Researcher: A lone tryptophan sits among the many glutamates of this site on a Bacillaceae flavodoxin. The binder is a nanobody, and residues are numbered sequentially along each chain, without an antibody scheme.

The target sequence is: MKKILIIYASMTGNTEVMAEIIEQSLTEEGLHVTVKEALRTKPKEMLKYDGVLLGAYTYEGGEIGDEFMLFYEDMEQVDLTGKIMAVFGSGDTFYKDTFCVAVDTVTEKLHELGANVVLDGLKVDLVPAGEDEDRCWKFGKDFAEKVKELIPS

The starting nanobody is: EVQLVESGGGLVQPGGSLRLSCAASGFPISSRGISWVRQAPGKGLEWIGRISKLGIAIYNPSLKSLVTISRDNSKNTLYLQMNSLRAEDTATYYCATRSEGYERGSNYEYWGQGTTVTVSS

A model of the two together, with the target as the first chain:
């Protein structure tokens, strides 16, 4: 059974809800999922999993939230070459010019560290509801498909 | 000791409605996420939905038009409302949860014994 790690940070709970939907979607695809908060997770733990998803909320001015920033900075010490990964997060469309910029920033860092980023970043306004809930579910299914394709068992 | 006890199952006609209950003890139901899961005869487990500790319900897309999850914190009880039931909804229905904390897994640690729903004319 393939093992997936979801690491997220959430201030208001929005990104946590995204992580919950994605977790259930991956579980429905027969994958084993572990979910951890970024503040409690060392980046080296990513190396133990077949696939890794990162959830980063965007704070005022387009910045990565403080709870994820420490994890983000410590990622520099880990060789992610070939690691199957993708990024998701919530933002607020009130800040139109910086909507979900943290998702892009983290994605760029993953590329720099050699990761195999297999999906476009998932960006949701506030709490996922309606179509956005379905988008989160699909994101999990698409990630599972990529993991199964790239690591045939 | 964490315990979950489902009730409210029984025989119902196609097109009917049924409300299941999950009585929790040993923890406040508002302190962690709790899921409804079902198993039809001869099939694997199917996740129905989950209510988070914040009170936000999320659902399996294939079922979300048929079910509603709610809770009553004063009775420490979780509910599953099912509508427009079909023969394929015949199953044993479980509530399940994990340990609290910042780390979670896809496996549930605590399960109820289940309540059986039979949809038949």
């Amino acid at each position: 059974m393939k093992k997936i790690l979801i690491i997220y940070a959430s201030m208001t709970g929005n990104t946590e809800v995204m992580a919950e939907i994605i977790e259930q979607s991956l579980t429905e695809e027969g994958l084993h999922v572990t979910v951890k908060e970024a503040l409690r997770t060392k980046p080296k733990e990513m190396l133990k999993y077949d696939g890794v998803l990162l959830g980063a909320y965007t704070y005022e001015g387009g910045e990565i939230g403080d709870e994820f920033m420490l994890f983000y900075e410590d990622m520099e010490q880990v060789d992610l070459t070939g690691k199957i990964m993708a990024v998701f997060g919530s933002g607020d469309t009130f800040y139109k010019d910086t909507f979900c910029v943290a998702v892009d920033t983290v994605t760029e860092k993953l590329h720099e560290l050699g990761a195999n980023v297999v999906l476009d970043g998932l960006k949701v306004d506030l709490v996922p509801a309606g179509e956005d809930e379905d988008r989160c579910w699909k994101f999990g299914k698409d990630f599972a498909e990529k993991v199964k394709e790239l690591i045939p068992s | 000791e964490v315990q979950l006890v489902e009730s409210g199952g029984g025989l119902v006609q196609p097109g009917g409605s049924l409300r299941l209950s999950c009585a929790a003890s040993g923890f406040p139901i508002s302190s962690r996420g709790i899921s409804w899961v079902r198993q039809a005869p001869g099939k694997g487990l199917e996740w129905i939905g989950r209510i988070s500790k914040l009170g936000i319900a999320i659902y399996n897309p294939s079922l979300k038009s048929l079910v509603t999850i709610s809770r009553d914190n004063s009775k420490n009880t979780l509910y599953l409302q099912m509508n427009s039931l079909r023969a394929e909804d015949t199953a044993t229905y479980y509530c399940a949860t994990r340990s609290e904390g910042y780390e979670r897994g896809s496996n549930y640690e605590y399960w109820g014994q289940g309540t059986t729903v039979t949809v038949s004319s």

Modeller: The structures and binding effects are all computed, and none has been checked by experiment. Each variant is built on the best design so far, the template, and compared with it.

Researcher: What does Tyr108→Gly do in the binder's CDR3?

Modeller: The starting design has no reliable pose, so Tyr108 has no assignable partners. The mutation is predicted to be damaging. The variant's placement is also uncertain, leaving the cause open.

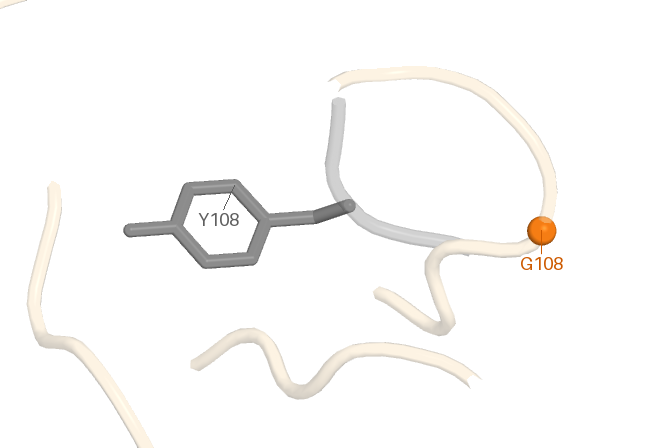
Tyr108→Gly with the old binder laid onto the new pose; close-ups show old side chains in gray, new ones in orange and any target residues in blue. Only one of the repeated predictions is pictured each time, with dashes for its possible hydrogen bonds; the text counts only contacts that most of the models share.

Researcher: And Gly105→Arg, in the same loop?

Modeller: Gly105's contacts are likewise unknown. The predicted effect is negative. Arginine might seem suited to an acidic site, but no dependable pose emerges to explain the result.

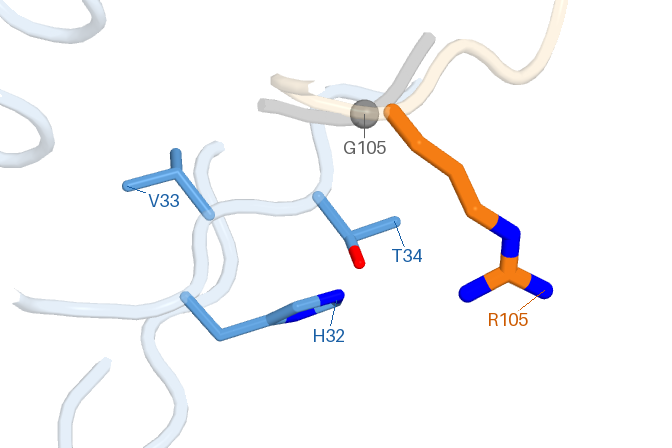
Gly105→Arg with target His32, Val33 and Thr34.

Researcher: What about changing both positions, with Gly105→Phe/Tyr108→Thr?

Modeller: Neither original residue can be placed against the target, and replacing the pair is predicted to be damaging. The pose stays unresolved, and the two effects cannot be separated.

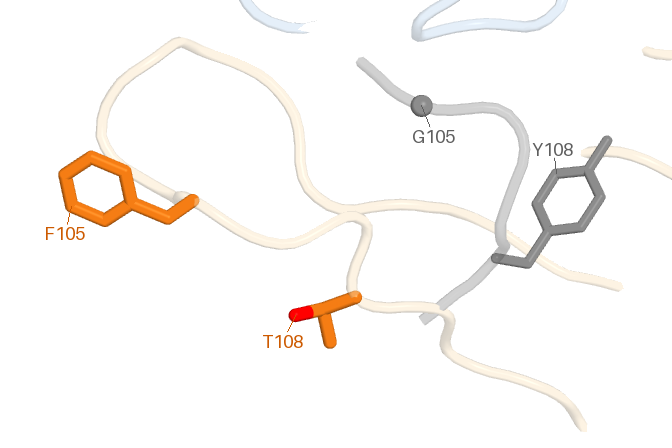
Gly105→Phe/Tyr108→Thr, with the old binder laid onto the new pose.

Researcher: How does Ile58→Leu fare in CDR2?

Modeller: Ile58 has no established partners in this template. The predicted effect is negative, although the mutation only moves a side-chain branch. Without a trustworthy pose, the reason is unclear.

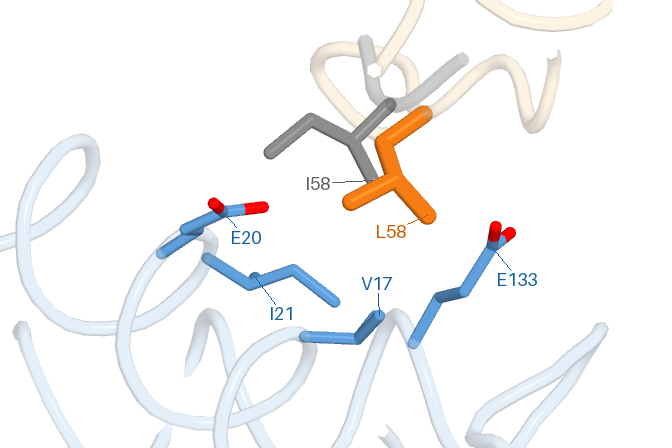
Ile58→Leu with target Val17, Glu20, Ile21 and Glu133.

Researcher: What happens with Arg50→Ser, also in CDR2?

Modeller: Arg50's contacts are undefined too. This mutation is predicted to be advantageous, and the variant becomes the template. Ser50 hydrogen-bonds to Glu20 on a target helix. The smaller side chain may help this version of the binder settle against it.

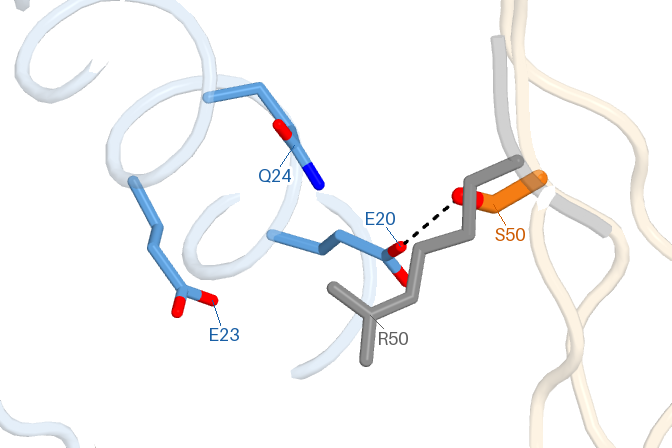
Arg50→Ser with target Glu20, Glu23 and Gln24.

Researcher: And Ser50→Arg/Ser52→Thr/Arg104→Tyr, spanning CDR2 and CDR3?

Modeller: Beforehand, Ser50 bonds to target Glu20, and Ser52 has no lasting contact. Arg104 forms a salt bridge with target Glu23 and lies against Val35, the two backbones sharing a hydrogen bond. The predicted effect is positive, so all three mutations are carried forward.

Arg50 now forms salt bridges with target Glu20 and Glu23 and a hydrogen bond with Gln24. Thr52 rests against Glu20, and Tyr104 keeps both Val35 interactions. Elsewhere, binder Leu54 gains contact with Gly13, while binder Ile56, Ile58 and Asn60 lose Val127, Glu133 and Glu28, respectively. Since removing Arg50 is favorable in the starting design, its value probably depends on its surroundings. It may work better once Arg104 no longer competes for Glu23, but no mutation is isolated here.

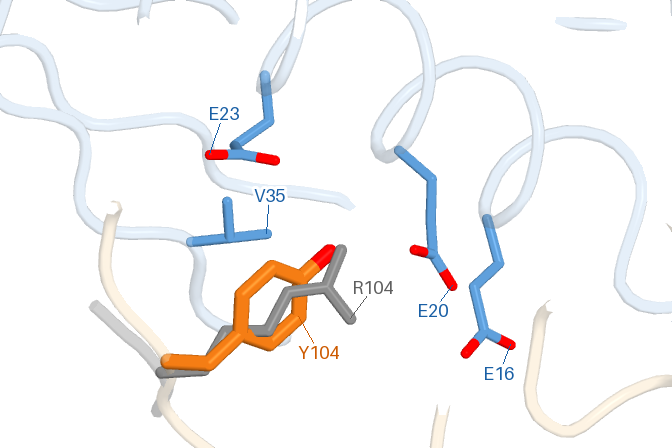
Arg104→Tyr with target Glu16, Glu20, Glu23 and Val35.

Researcher: What does Tyr102→Trp/Ser106→Phe do to CDR3?

Modeller: Tyr102 lies against target Arg40. Ser106 touches and hydrogen-bonds to Thr27, and bonds to the backbone of Val33 through both its own backbone and its side chain. The pair is predicted to be severely damaging. The binder can no longer be placed reliably. Phenylalanine lacks serine's hydroxyl and may be too bulky there, though tryptophan could also contribute.

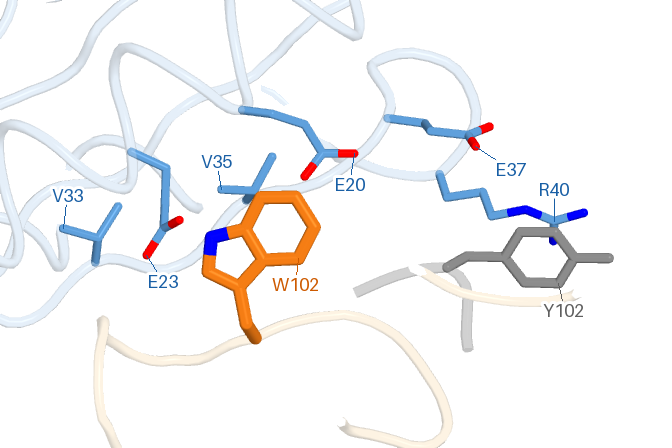
Tyr102→Trp laid onto the earlier pose, with target residues including Val35, Glu37 and Arg40.

Researcher: How about Glu103→Tyr/Tyr104→Ile?

Modeller: Glu103 sits against Thr34 and Lys36 on a target strand, forming a salt bridge with the lysine, while Tyr104 has its packing and backbone bond with Val35. The predicted effect is strongly negative. Tyr103 only grazes Val33, Thr34 and Val35, Ile104 meets His32, and binder Tyr108 loses a hydrogen bond to Gln24. Together, the mutations appear to disturb CDR3's alignment along the strand.

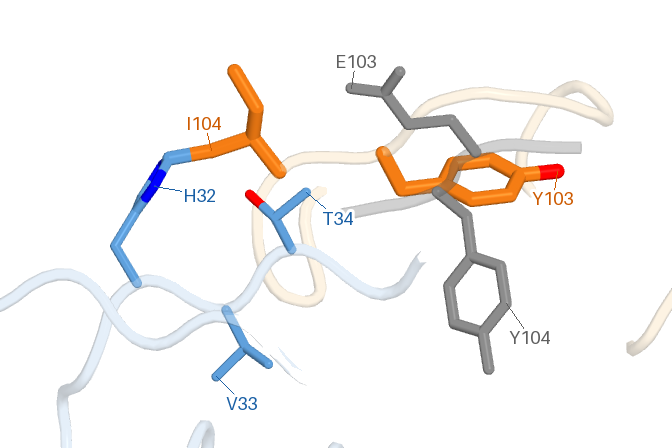
Glu103→Tyr/Tyr104→Ile with target His32, Val33 and Thr34, the old binder laid onto the new pose.

Researcher: What follows from Arg50→Tyr/Arg98→Lys/Tyr108→Phe?

Modeller: Arg50 engages target Glu20, Glu23 and Gln24. From CDR3, Arg98 forms a salt bridge with Glu23, and Tyr108 hydrogen-bonds to Gln24. This variant is predicted to be highly damaging, and no credible pose remains. Losing the arginines' broad, charged ends may undo their pairing with the glutamates, although Tyr108's hydroxyl disappears at the same time.

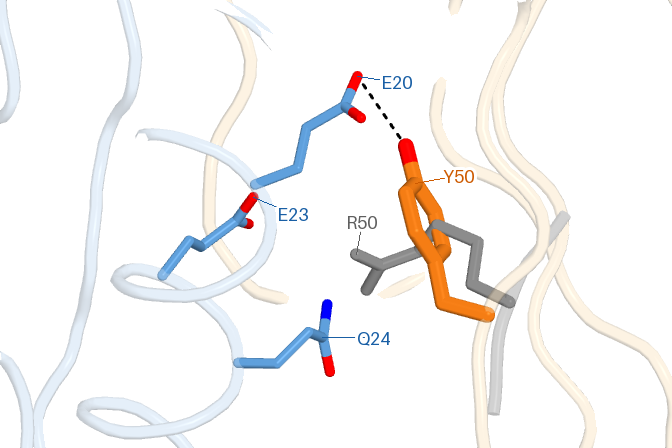
Arg50→Tyr with target Glu20, Glu23 and Gln24.

Researcher: And Lys53→Arg/Ile56→Val in CDR2?

Modeller: Lys53 has no consistent partner, and Ile56 touches target Val17. Here the predicted effect is positive, and both mutations enter the template. Arg53 forms a salt bridge with Glu16, and Val56 contacts both Val17 and Val127, though binder Tyr108 loses its bond to Gln24. Arginine may reach the glutamate more readily than lysine, and the shorter valine may fit the hydrophobic patch better. Either or both could explain the gain.

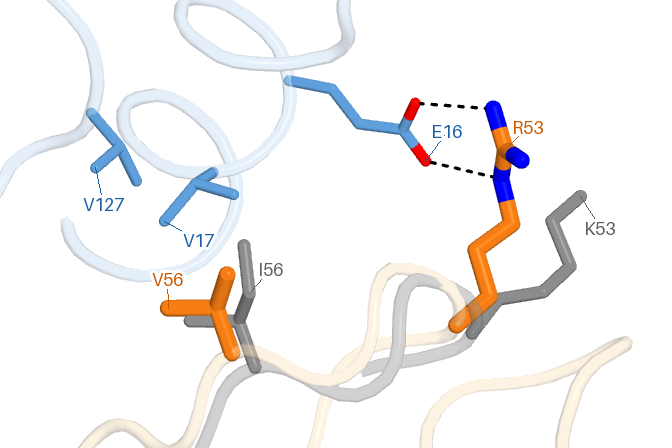
Lys53→Arg/Ile56→Val with target Glu16, Val17 and Val127.

Researcher: How does Arg53→Lys/Glu103→Thr/Tyr104→Arg compare?

Modeller: In the template, Arg53 pairs with target Glu16, Glu103 engages Thr34 and Lys36, and Tyr104 holds Val35. The combination is predicted to be damaging. Lys53 finds no stable partner, Thr103 retains only packing against Lys36, and Arg104 preserves both Val35 interactions. Binder Ser106 also loses its hydrogen bond to Thr27. The two missing salt bridges are a plausible cause, with their shares unknown.

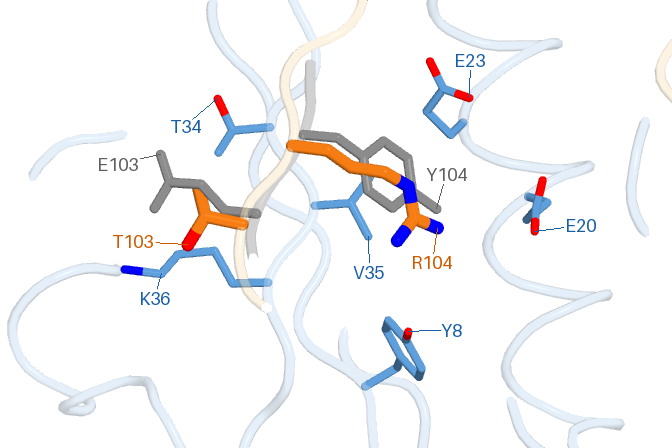
Glu103→Thr/Tyr104→Arg with target residues including Thr34, Val35 and Lys36.

Researcher: What about Tyr59→Phe in CDR2?

Modeller: Tyr59 hydrogen-bonds through its backbone to target Glu133. The mutation is predicted to be tolerated, with essentially no change, so the template keeps tyrosine. Phe59 makes the same bond, and binder Leu54 adds contact with Glu16. The hydroxyl seems dispensable, as one would expect for a backbone interaction.

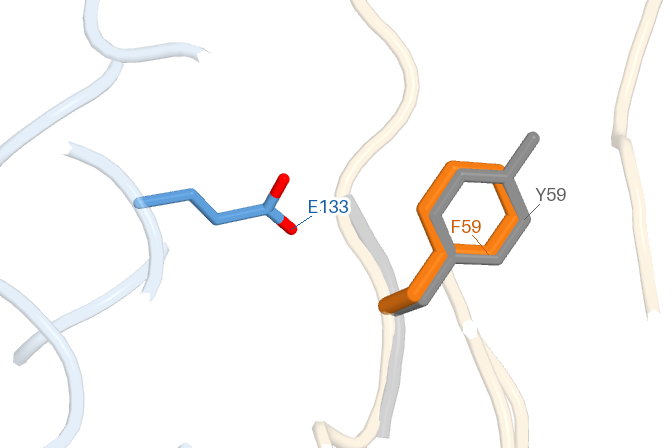
Tyr59→Phe with target Glu133.

Researcher: What does Leu54→Lys do in that loop?

Modeller: Leu54 rests against Gly13 in a target loop. The predicted effect is strongly negative. Lys54 still touches Gly13, so the contacts do not explain the drop. One possibility is that a charged group is costly where it is partly shielded from water.

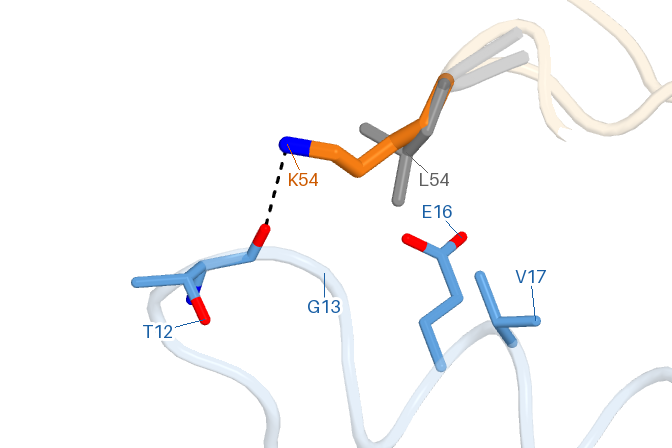
Leu54→Lys with target Thr12, Gly13, Glu16 and Val17.

Researcher: And the opposite charge, Leu54→Asp?

Modeller: Starting from the same leucine against Gly13, this is also predicted to be severely damaging. Asp54 has no persistent contact. Binder Arg50 loses its Glu23 salt bridge and Gln24 bond, and now leans on Glu20, which Thr52 leaves. Binder Ile58 gains contact with Val17, and framework Glu46 comes near the like-charged target Glu28. The acidic surface may repel aspartate and shift the binder. With both charges disfavored, position 54 probably needs a nonpolar side chain.

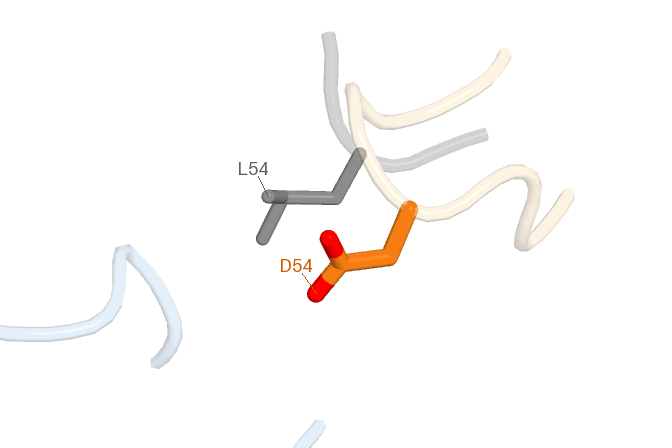
Leu54→Asp, with the old binder laid onto the new pose.

Researcher: What happens with Leu54→Phe/Val56→Ile/Tyr104→Asp?

Modeller: Leu54 touches target Gly13, Val56 spans Val17 and Val127, and Tyr104 pairs with Val35. The predicted effect is negative by a wide margin. Phe54 contacts Gly13 and Glu16, Ile56 keeps only Val17, and Asp104 leaves Val35 to hydrogen-bond with His32. Binder Glu103 loses its packing against Lys36, and Ser106 its bond to Thr27. Disrupted strand pairing is a likely contributor, but phenylalanine's own effect cannot be judged.

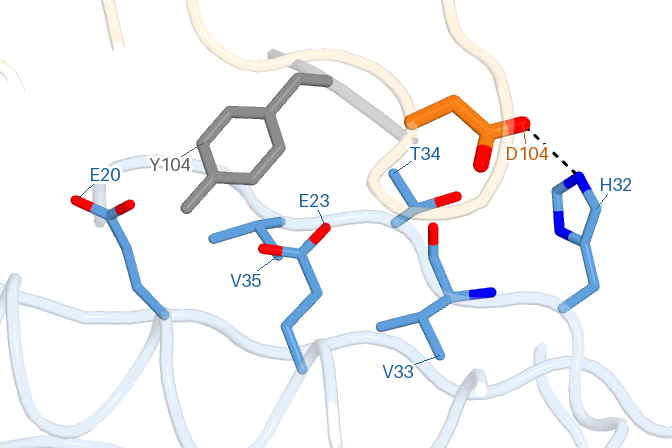
Tyr104→Asp with target residues including Glu23, His32 and Val35.

Researcher: Which design is best overall?

Modeller: The one carrying Ser52→Thr/Lys53→Arg/Ile56→Val/Arg104→Tyr, with the original Arg50 restored. It is predicted to be far better than the start, and its interface is modelled with confidence.

Its sequence is: EVQLVESGGGLVQPGGSLRLSCAASGFPISSRGISWVRQAPGKGLEWIGRITRLGVAIYNPSLKSLVTISRDNSKNTLYLQMNSLRAEDTATYYCATRSEGYEYGSNYEYWGQGTTVTVSS

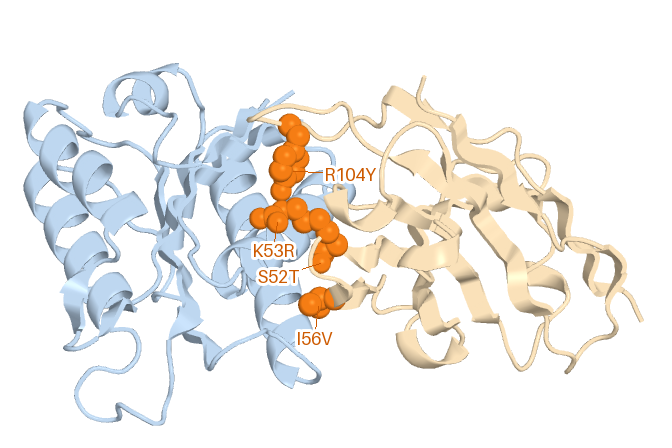
The final complex, with the target pale blue, the binder pale orange and side chains that differ from the start as orange spheres.

Researcher: What does this target want from a binder?

Modeller: The predictions favor arginines at binder positions 50, 53 and 98 facing the helix that carries Glu16, Glu20 and Glu23, with Thr52 alongside. They favor nonpolar packing from Leu54 on target Gly13, Val56 on Val17 and Val127, and Ile58 on Glu20 and Ile21.

In CDR3, they favor Tyr102 against target Arg40, an acidic residue at 103 for Lys36, Tyr104 paired with Val35, and a small hydroxyl-bearing residue at 106 for Thr27 and Val33. Most of these preferences rest on combined mutations. The unvaried framework adds Trp47 and Pro61 against the site's tryptophan, Trp137, and Lys64 forming salt bridges with Glu133 and Asp134.

The predictions argue against either charge at position 54, added bulk at 102 and 106 together, and combinations that remove the salt bridges or pull CDR3 out of line with the target strand.